The target was 50S ribosomal protein L15 from Betaproteobacteria, or possibly one domain of it: MTRERNFEVRLTELERLPIDEIDLLALQAAGVVPGAALAAKVILSGAITRKVTLRGVGATKGARAAIEAAGGSVTE

The starting design was a 93-residue minibinder: SYEKILKEVRESENLSEEELYRYAEKIVDILEAVKSSEEKKEALDFVKTFYELIKEKFKNEPEVVRDFRTSMINFLELKKEPEFLEFAEYLKQ

The two are predicted to dock like this:
Amino acid sequence: MTRERNFEVRLTELERLPIDEIDLLALQAAGVVPGAALAAKVILSGAITRKVTLRGVGATKGARAAIEAAGGSVTE
Amino acid sequence: SYEKILKEVRESENLSEEELYRYAEKIVDILEAVKSSEEKKEALDFVKTFYELIKEKFKNEPEVVRDFRTSMINFLELKKEPEFLEFAEYLKQ
């Protein structure tokens, strides 16, 4: 039995999404995480250059710095 | 320890991008935790050495190095501490 319901998301994967406000449902709908995912956390990998708002999606300290540097925000 | 990480990177023949971002997260955690000027100097000296190794290890993948560099600059500037801002300017050169 697997317990992998928490998923890591790369900054590059956020960059490619066509939306600015990103929550778990959006990540599931885009196929970035499985439909069964219970949570997602953005990790410091790749780059983000546009403003995005994370809602109910976590971020590591480094990923948050990258998101904020691009003008975005993280609201857990 | 810094020496253990540097040894692992130096001896790796096929350092992957995944391994690099795991180290990047560790580096950010270290920089967040250090408080004294001596601790900051030691940590930044380590990051400088690590960065030079990464430039060599990923010399054929310059965007990987660029993304790492940008990530460090973004974090350092967000912290707004004098030592970190100075190092961010160094990385921009």

On the target, the site centred on a stretch from Ile43 to Ala47, mostly loop, along with Thr60 and a helix carrying Lys61, Gly62, Ala65 and Ala69. The binder met this surface with its second and fourth helices. Nothing here rests on measurement; every structure and effect was predicted.

## Step 1: position 71

With serine 71 to asparagine in place, the binder was predicted to far outperform the starting design. On the fourth helix, serine had simply rested against the target's Leu44. Asparagine kept that contact and added a hydrogen bond to the backbone of the target's Gly46, probably because its longer amide could reach the loop. This became the running best.

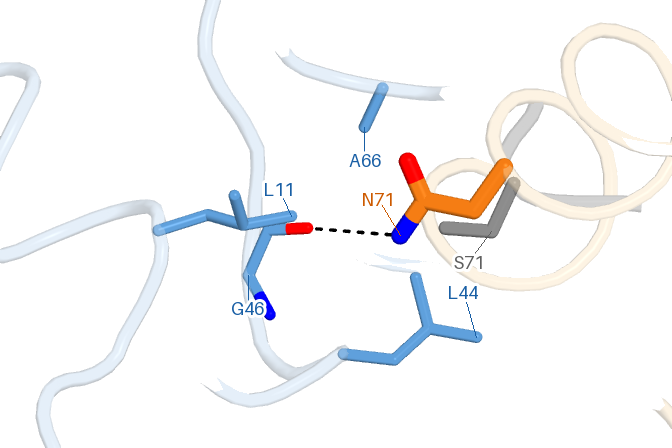
Serine 71 to asparagine, with the old side chain gray, the new one orange, and target residues, including Leu44 and Gly46, blue. The close-ups each come from a single predicted structure, whose polar contacts are dashed; some don't hold up in repeat predictions, and the text doesn't count them.

## Step 2: positions 25 and 78

In silico, glutamate 25 to arginine with leucine 78 to phenylalanine sharply lowered affinity. The binder's Glu25, on the second helix, had lain against the target's Leu44 and Thr60, hydrogen bonding to Thr60 and the Leu44 backbone. Its Leu78, on the fourth, had touched the target's Ala65. The variant could not be placed reliably, so either the charge reversal or the bulky ring might have been responsible.

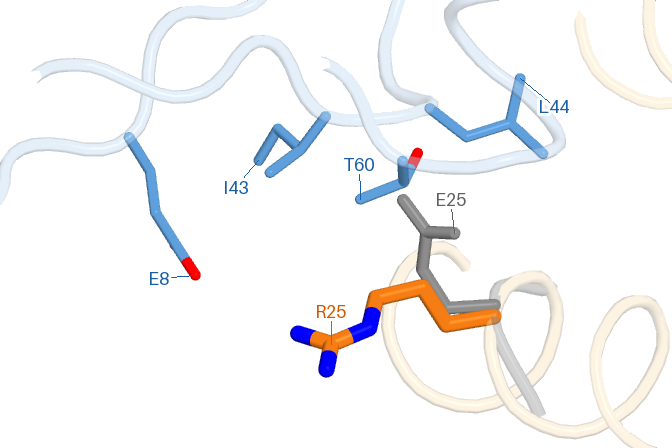
Glutamate 25 to arginine, overlaid on the earlier pose, near target Leu44 and Thr60.

## Step 3: positions 32 and 71

The binder with glutamate 32 to aspartate and asparagine 71 to histidine was expected to bind about as avidly as the running best. Asp32, on the second helix, gained a salt bridge to the target's Lys61, and His71 preserved asparagine's contacts. Meanwhile the binder's Tyr21 traded target Glu8 and Ile43 for Leu44, and its Asp67 left target Gly46. Gains and losses may have cancelled, and neither mutation was kept.

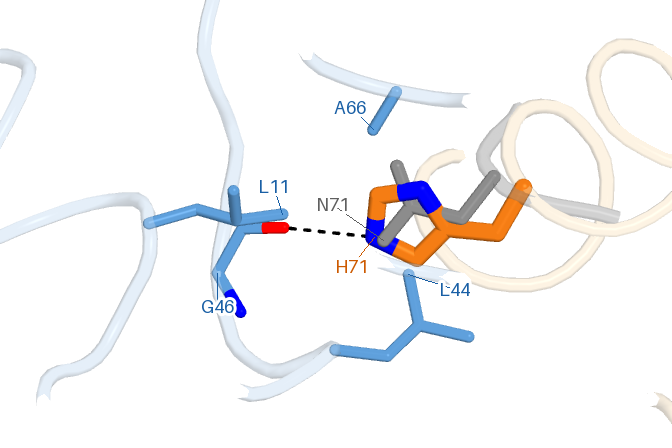
Asparagine 71 to histidine, near target Leu44 and Gly46.

## Step 4: positions 25 and 74

With glutamate 25 to phenylalanine and asparagine 74 to tryptophan, the modelled binder fell far below the running best. Phenylalanine could not supply glutamate's hydrogen bonds, and tryptophan put a large ring where asparagine had met the target's Ala69. No dependable pose emerged to separate their effects.

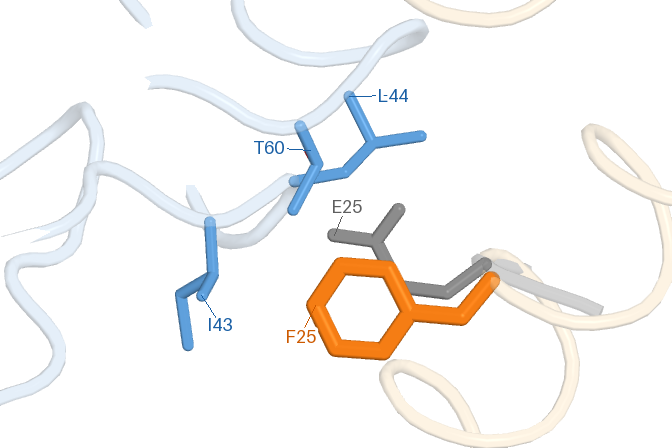
Glutamate 25 to phenylalanine, overlaid on the earlier pose, near target Leu44 and Thr60.

## Step 5: positions 67 and 72

Aspartate 67 to leucine with methionine 72 to leucine greatly reduced computed affinity. On the fourth helix, Asp67 had sat against the target's Gly46, whereas leucine only grazed Gly46 and Ala47. Exposed loop backbone may prefer a polar neighbour. Position 72 had no lasting target contact either way, though it could have mattered through the binder's own fold.

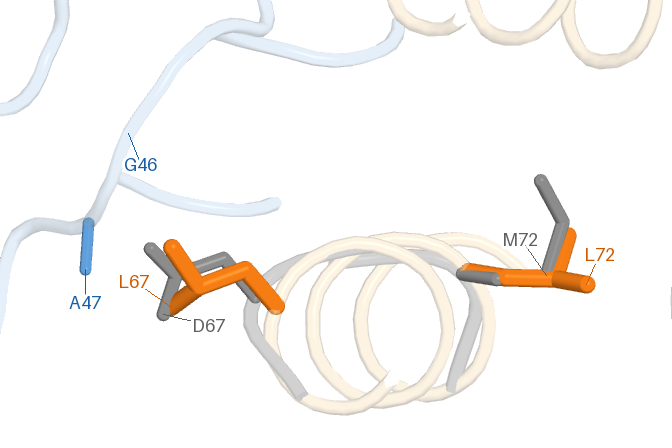
Aspartate 67 to leucine and methionine 72 to leucine, with target Gly46 and Ala47.

## Step 6: position 36

The binder with serine 36 to threonine was predicted to bind about as avidly as the running best. Neither side chain at this loop position engaged the target consistently, so the extra methyl group presumably had little to do. Serine stayed.

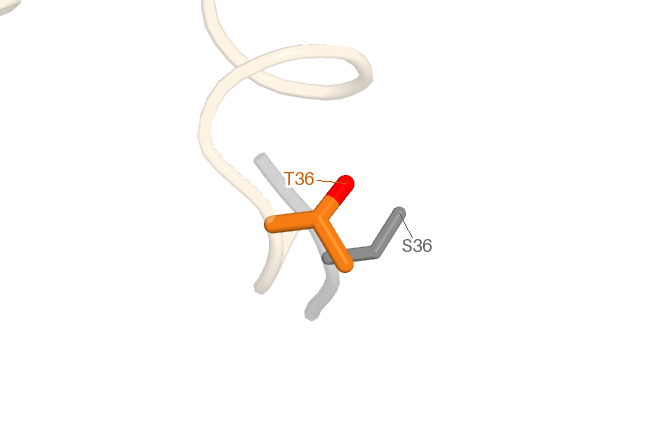
Serine 36 to threonine, with no target residue near enough to draw.

## Step 7: position 28

With valine 28 to isoleucine in place, the binder underperformed the running best in the model. Both residues, on the second helix, leaned on the target's Lys61 and Gly62, so the contacts did not explain the drop. Perhaps the fit against glycine left little room for another carbon.

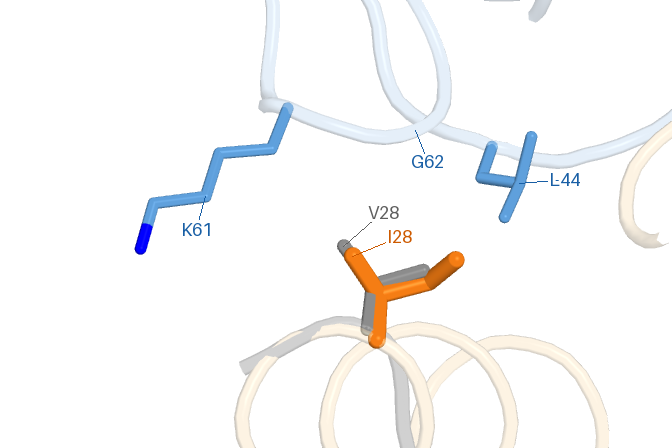
Valine 28 to isoleucine, near target Lys61 and Gly62.

## Step 8: position 25

In silico, glutamate 25 to leucine cut affinity steeply, and left the binder's placement uncertain. This time the mutation stood alone. Leucine offered similar bulk but could not hydrogen bond to the target's Thr60 or Leu44 backbone, which suggested that filling the space was not enough.

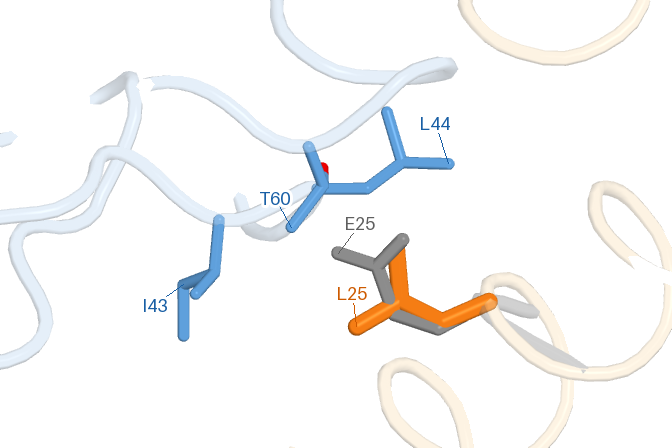
Glutamate 25 to leucine, overlaid on the earlier pose, near target Leu44 and Thr60.

## Step 9: position 67

The binder with aspartate 67 to glutamate was expected to hold the target roughly as tightly as the running best. The longer side chain kept the negative charge and still lay against the target's Gly46. Either acid seemed to serve, and aspartate remained.

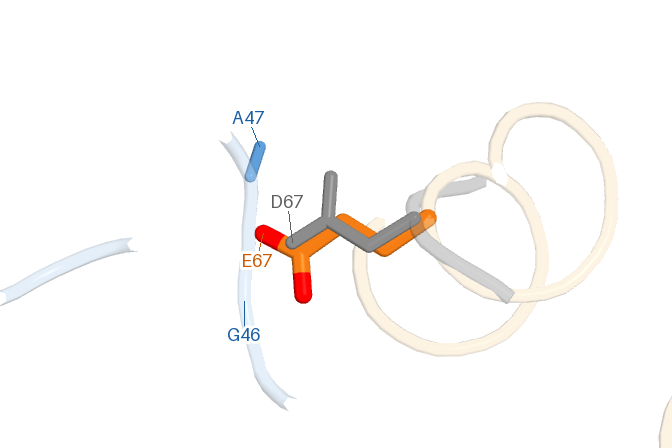
Aspartate 67 to glutamate, near target Gly46 and Ala47.

## Step 10: positions 22 and 25

With arginine 22 to valine and glutamate 25 to glutamine, the binder was predicted to trail the running best by a wide margin. Arg22, on the second helix, had formed a salt bridge with the target's Glu8, which valine could not do. Glutamine kept glutamate's shape but lacked its charge, so it would accept hydrogen bonds less strongly. The pose was unreliable, and either loss could have counted.

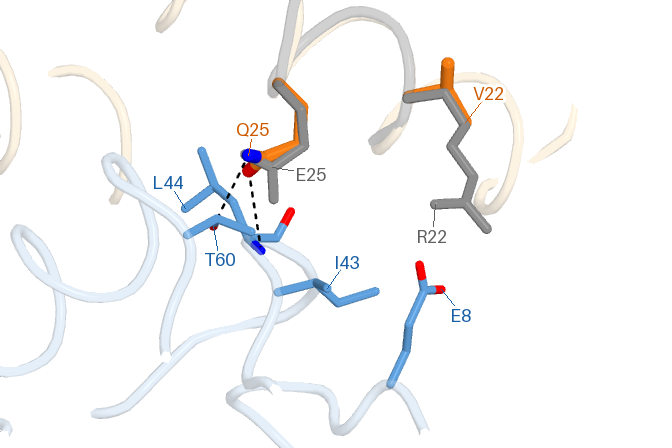
Arginine 22 to valine and glutamate 25 to glutamine, with target Glu8, Leu44 and Thr60.

## Step 11: position 32

Glutamate 32 to aspartate, by itself, raised computed affinity. Glutamate had only rested against the target's Lys61, while aspartate also formed a salt bridge with it. The shorter chain apparently placed its charge better. This became the running best, and it suggested that His71 had offset the benefit in step 3.

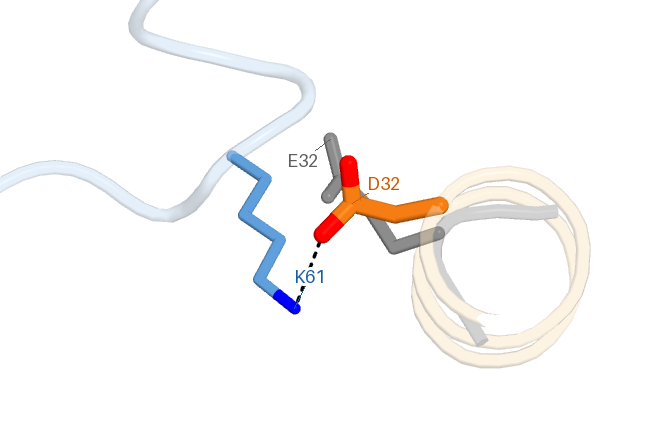
Glutamate 32 to aspartate, beside target Lys61.

## Step 12: positions 21 and 28

The binder with tyrosine 21 to phenylalanine and valine 28 to alanine was predicted to bind far less avidly than the running best. Phe21, on the second helix, still covered the target's Ile43 and Ser45, but lacked the hydroxyl that had bonded to Glu8. Ala28 lost the target's Lys61 and scarcely reached Gly62. The binder's Phe75 gained contact with that glycine, evidently without making up the difference. The two mutations' shares remained unknown.

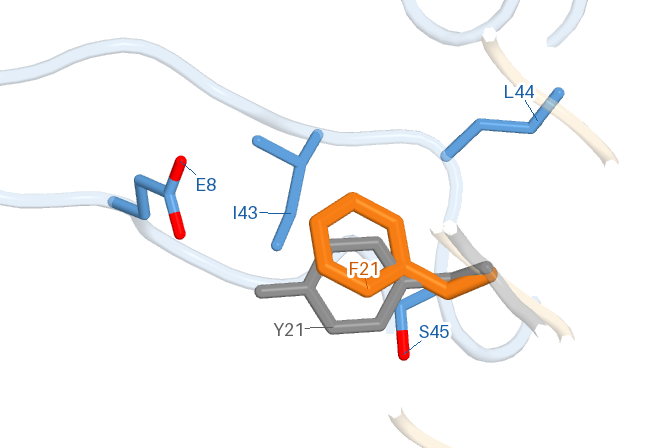
Tyrosine 21 to phenylalanine, near target Glu8, Ile43 and Ser45.

## Step 13: positions 21 and 26

With tyrosine 21 to tryptophan and lysine 26 to arginine in place, the modelled binder outperformed the running best. Trp21 gave up the target's Glu8 and Ile43 and lay across Leu44 and Ser45, so the hydrogen bond to Glu8 appeared dispensable. Position 26, on the same helix, had no stable target contact before or after. The broader ring was the likelier contributor, though it was not tested alone. Both mutations joined the running best.

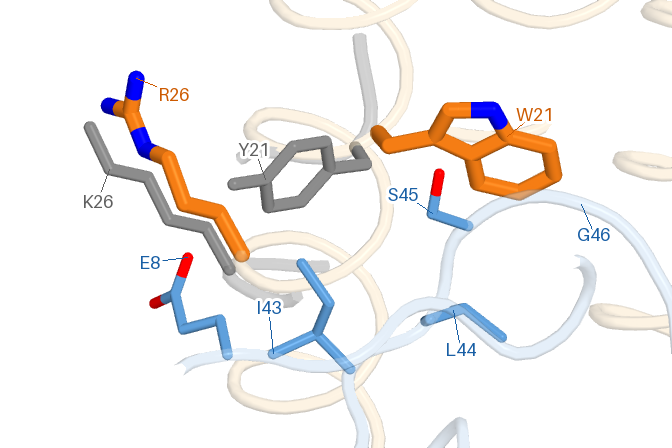
Tyrosine 21 to tryptophan and lysine 26 to arginine, with target Glu8, Ile43, Leu44 and Ser45.

## Step 14: position 25

In silico, glutamate 25 to phenylalanine, now on its own, lowered affinity dramatically. The ring still touched the target's Thr60, but the hydrogen bonds and the contact with Leu44 were gone. As with leucine, a nonpolar side chain seemed unable to satisfy the target's polar groups here.

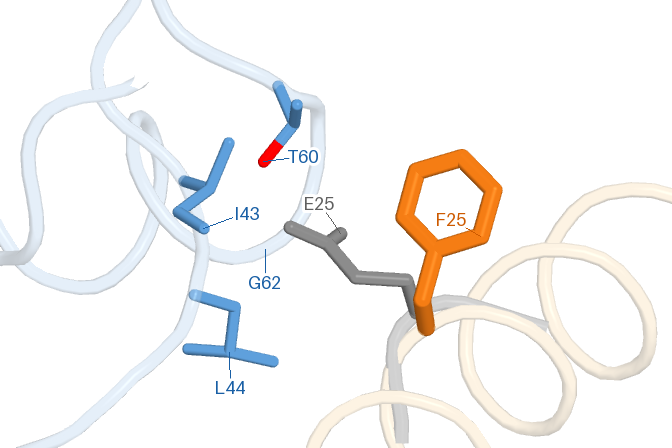
Glutamate 25 to phenylalanine, near target Leu44 and Thr60.

## Step 15: position 22

The binder with arginine 22 to lysine was expected to bind about as avidly as the running best. By now Arg22 no longer held its salt bridge to the target's Glu8, and lysine found no regular partner either. Exchanging positive charges plausibly changed little, and arginine stayed.

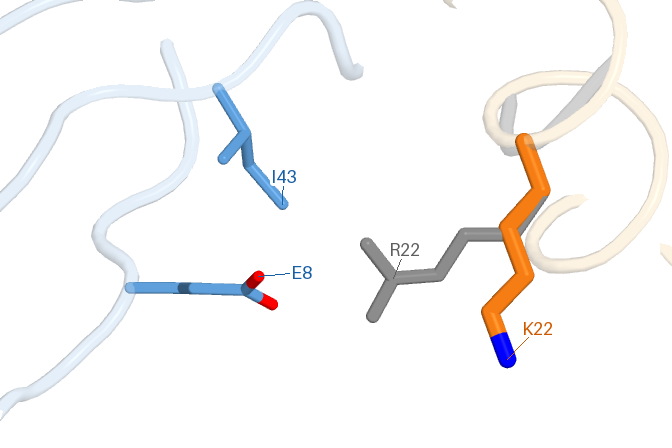
Arginine 22 to lysine, with target Glu8 and Ile43.

## Step 16: positions 22 and 71

With arginine 22 to histidine and asparagine 71 to threonine, the binder came out far behind the running best in the prediction. Position 22 remained without a lasting contact. Thr71 kept the target's Leu44 but lost the bond to the Gly46 backbone. Like serine, it was probably too short, though histidine's part could not be excluded.

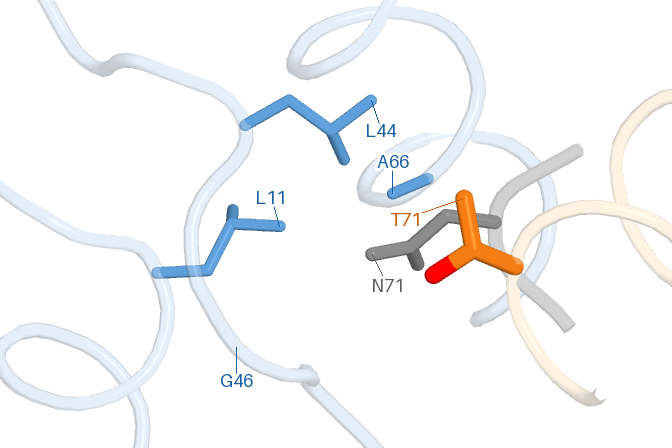
Asparagine 71 to threonine, near target Leu44 and Gly46.

## Step 17: positions 21 and 67

Tryptophan 21 to methionine with aspartate 67 to valine sharply reduced computed affinity. Met21 retained the target's Ser45 but lost Leu44. Val67 still met the target's Gly46, though without a charge. Losing the broad ring, the acid, or both could have explained the result.

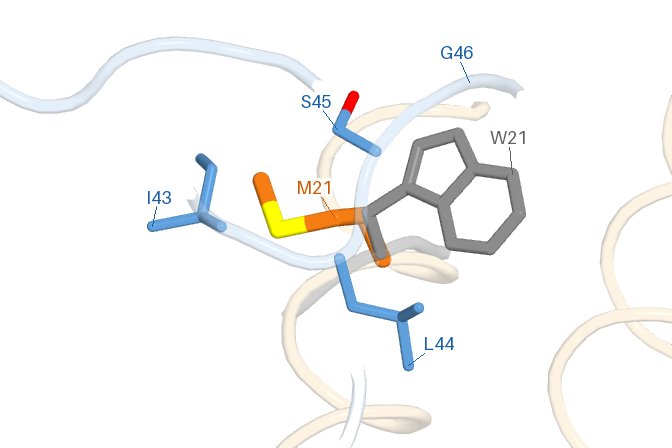
Tryptophan 21 to methionine, near target Leu44 and Ser45.

## Step 18: positions 21 and 25

The binder with tryptophan 21 to glutamine and glutamate 25 to serine was predicted to bind much less avidly than the running best, and had no trustworthy pose. Both original residues had pressed on the target's Leu44. Glutamine offered no ring, and serine was probably too short for glutamate's hydrogen bonds, but their effects could not be separated.

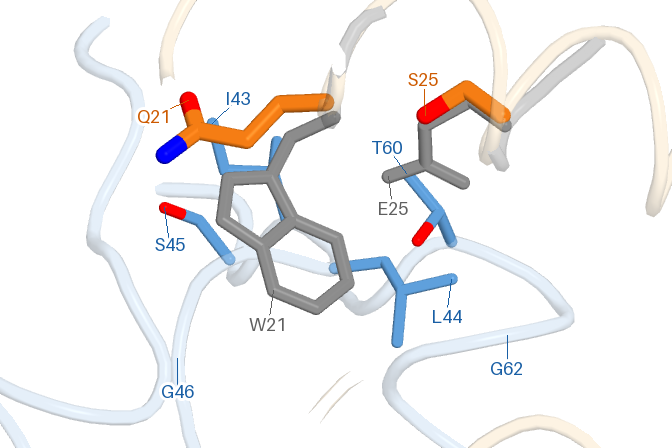
Tryptophan 21 to glutamine and glutamate 25 to serine, overlaid on the earlier pose, near target Leu44, Ser45 and Thr60.

## Step 19: position 24

With alanine 24 to isoleucine in place, the modelled binder fell well short of the running best, a large loss. Alanine, on the second helix, had just brushed the target's Leu44. Isoleucine made full contact, but the binder's Trp21 moved off Leu44 and onto target Glu8 and Ile43. The added bulk seemed to have displaced a more useful neighbour.

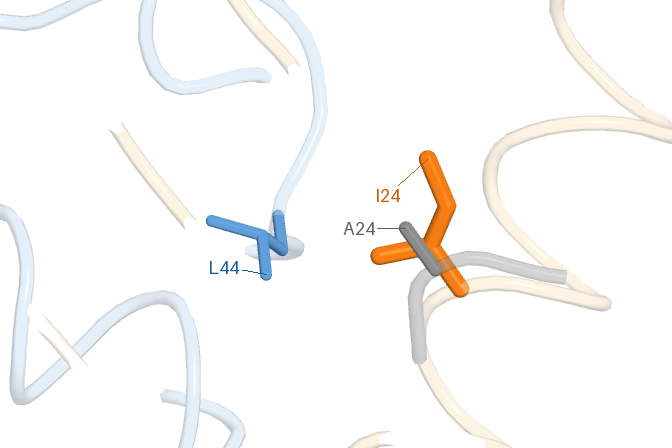
Alanine 24 to isoleucine, beside target Leu44.

## The design and the target's preferences

The overall best came from step 13. It carried serine 71 to asparagine, glutamate 32 to aspartate, tyrosine 21 to tryptophan and lysine 26 to arginine. It was predicted to bind far better than the starting design, with a confidently modelled interface.

Its sequence was: SYEKILKEVRESENLSEEELWRYAERIVDILDAVKSSEEKKEALDFVKTFYELIKEKFKNEPEVVRDFRTNMINFLELKKEPEFLEFAEYLKQ

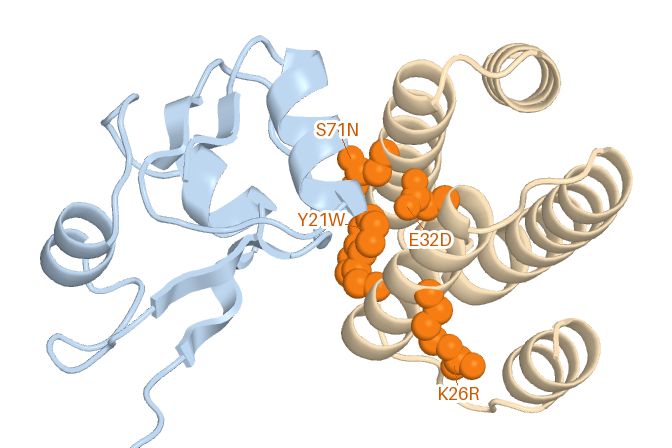
The final complex, with the target pale blue, the binder pale orange, and side chains that differ from the start as orange spheres.

So what did this target want? Around its Leu44, the predictions favored hydrogen bonds to exposed backbone. The binder's Glu25 reached Leu44 and Thr60, and every variant replacing it fared far worse. Its Asn71 reached Gly46, a bond that serine and threonine missed. A broad aromatic at binder position 21, with tryptophan in the best design, covered the target's Leu44 and Ser45, and either acid suited position 67 beside Gly46.

Along the target's helix, the predictions favored aspartate at binder position 32, joining Asp29 in pairing with Lys61, and valine at 28 against Lys61 and Gly62. The binder's Asn74 met target Ala69, and its Phe75 and Leu78 met Ala65, although none was varied alone.

The predictions argued against nonpolar residues at binder position 25 and extra bulk at 24 or 28. Less certainly, since those mutations came in pairs, they also disfavored nonpolar residues at 67 and shrinking 21 or 28.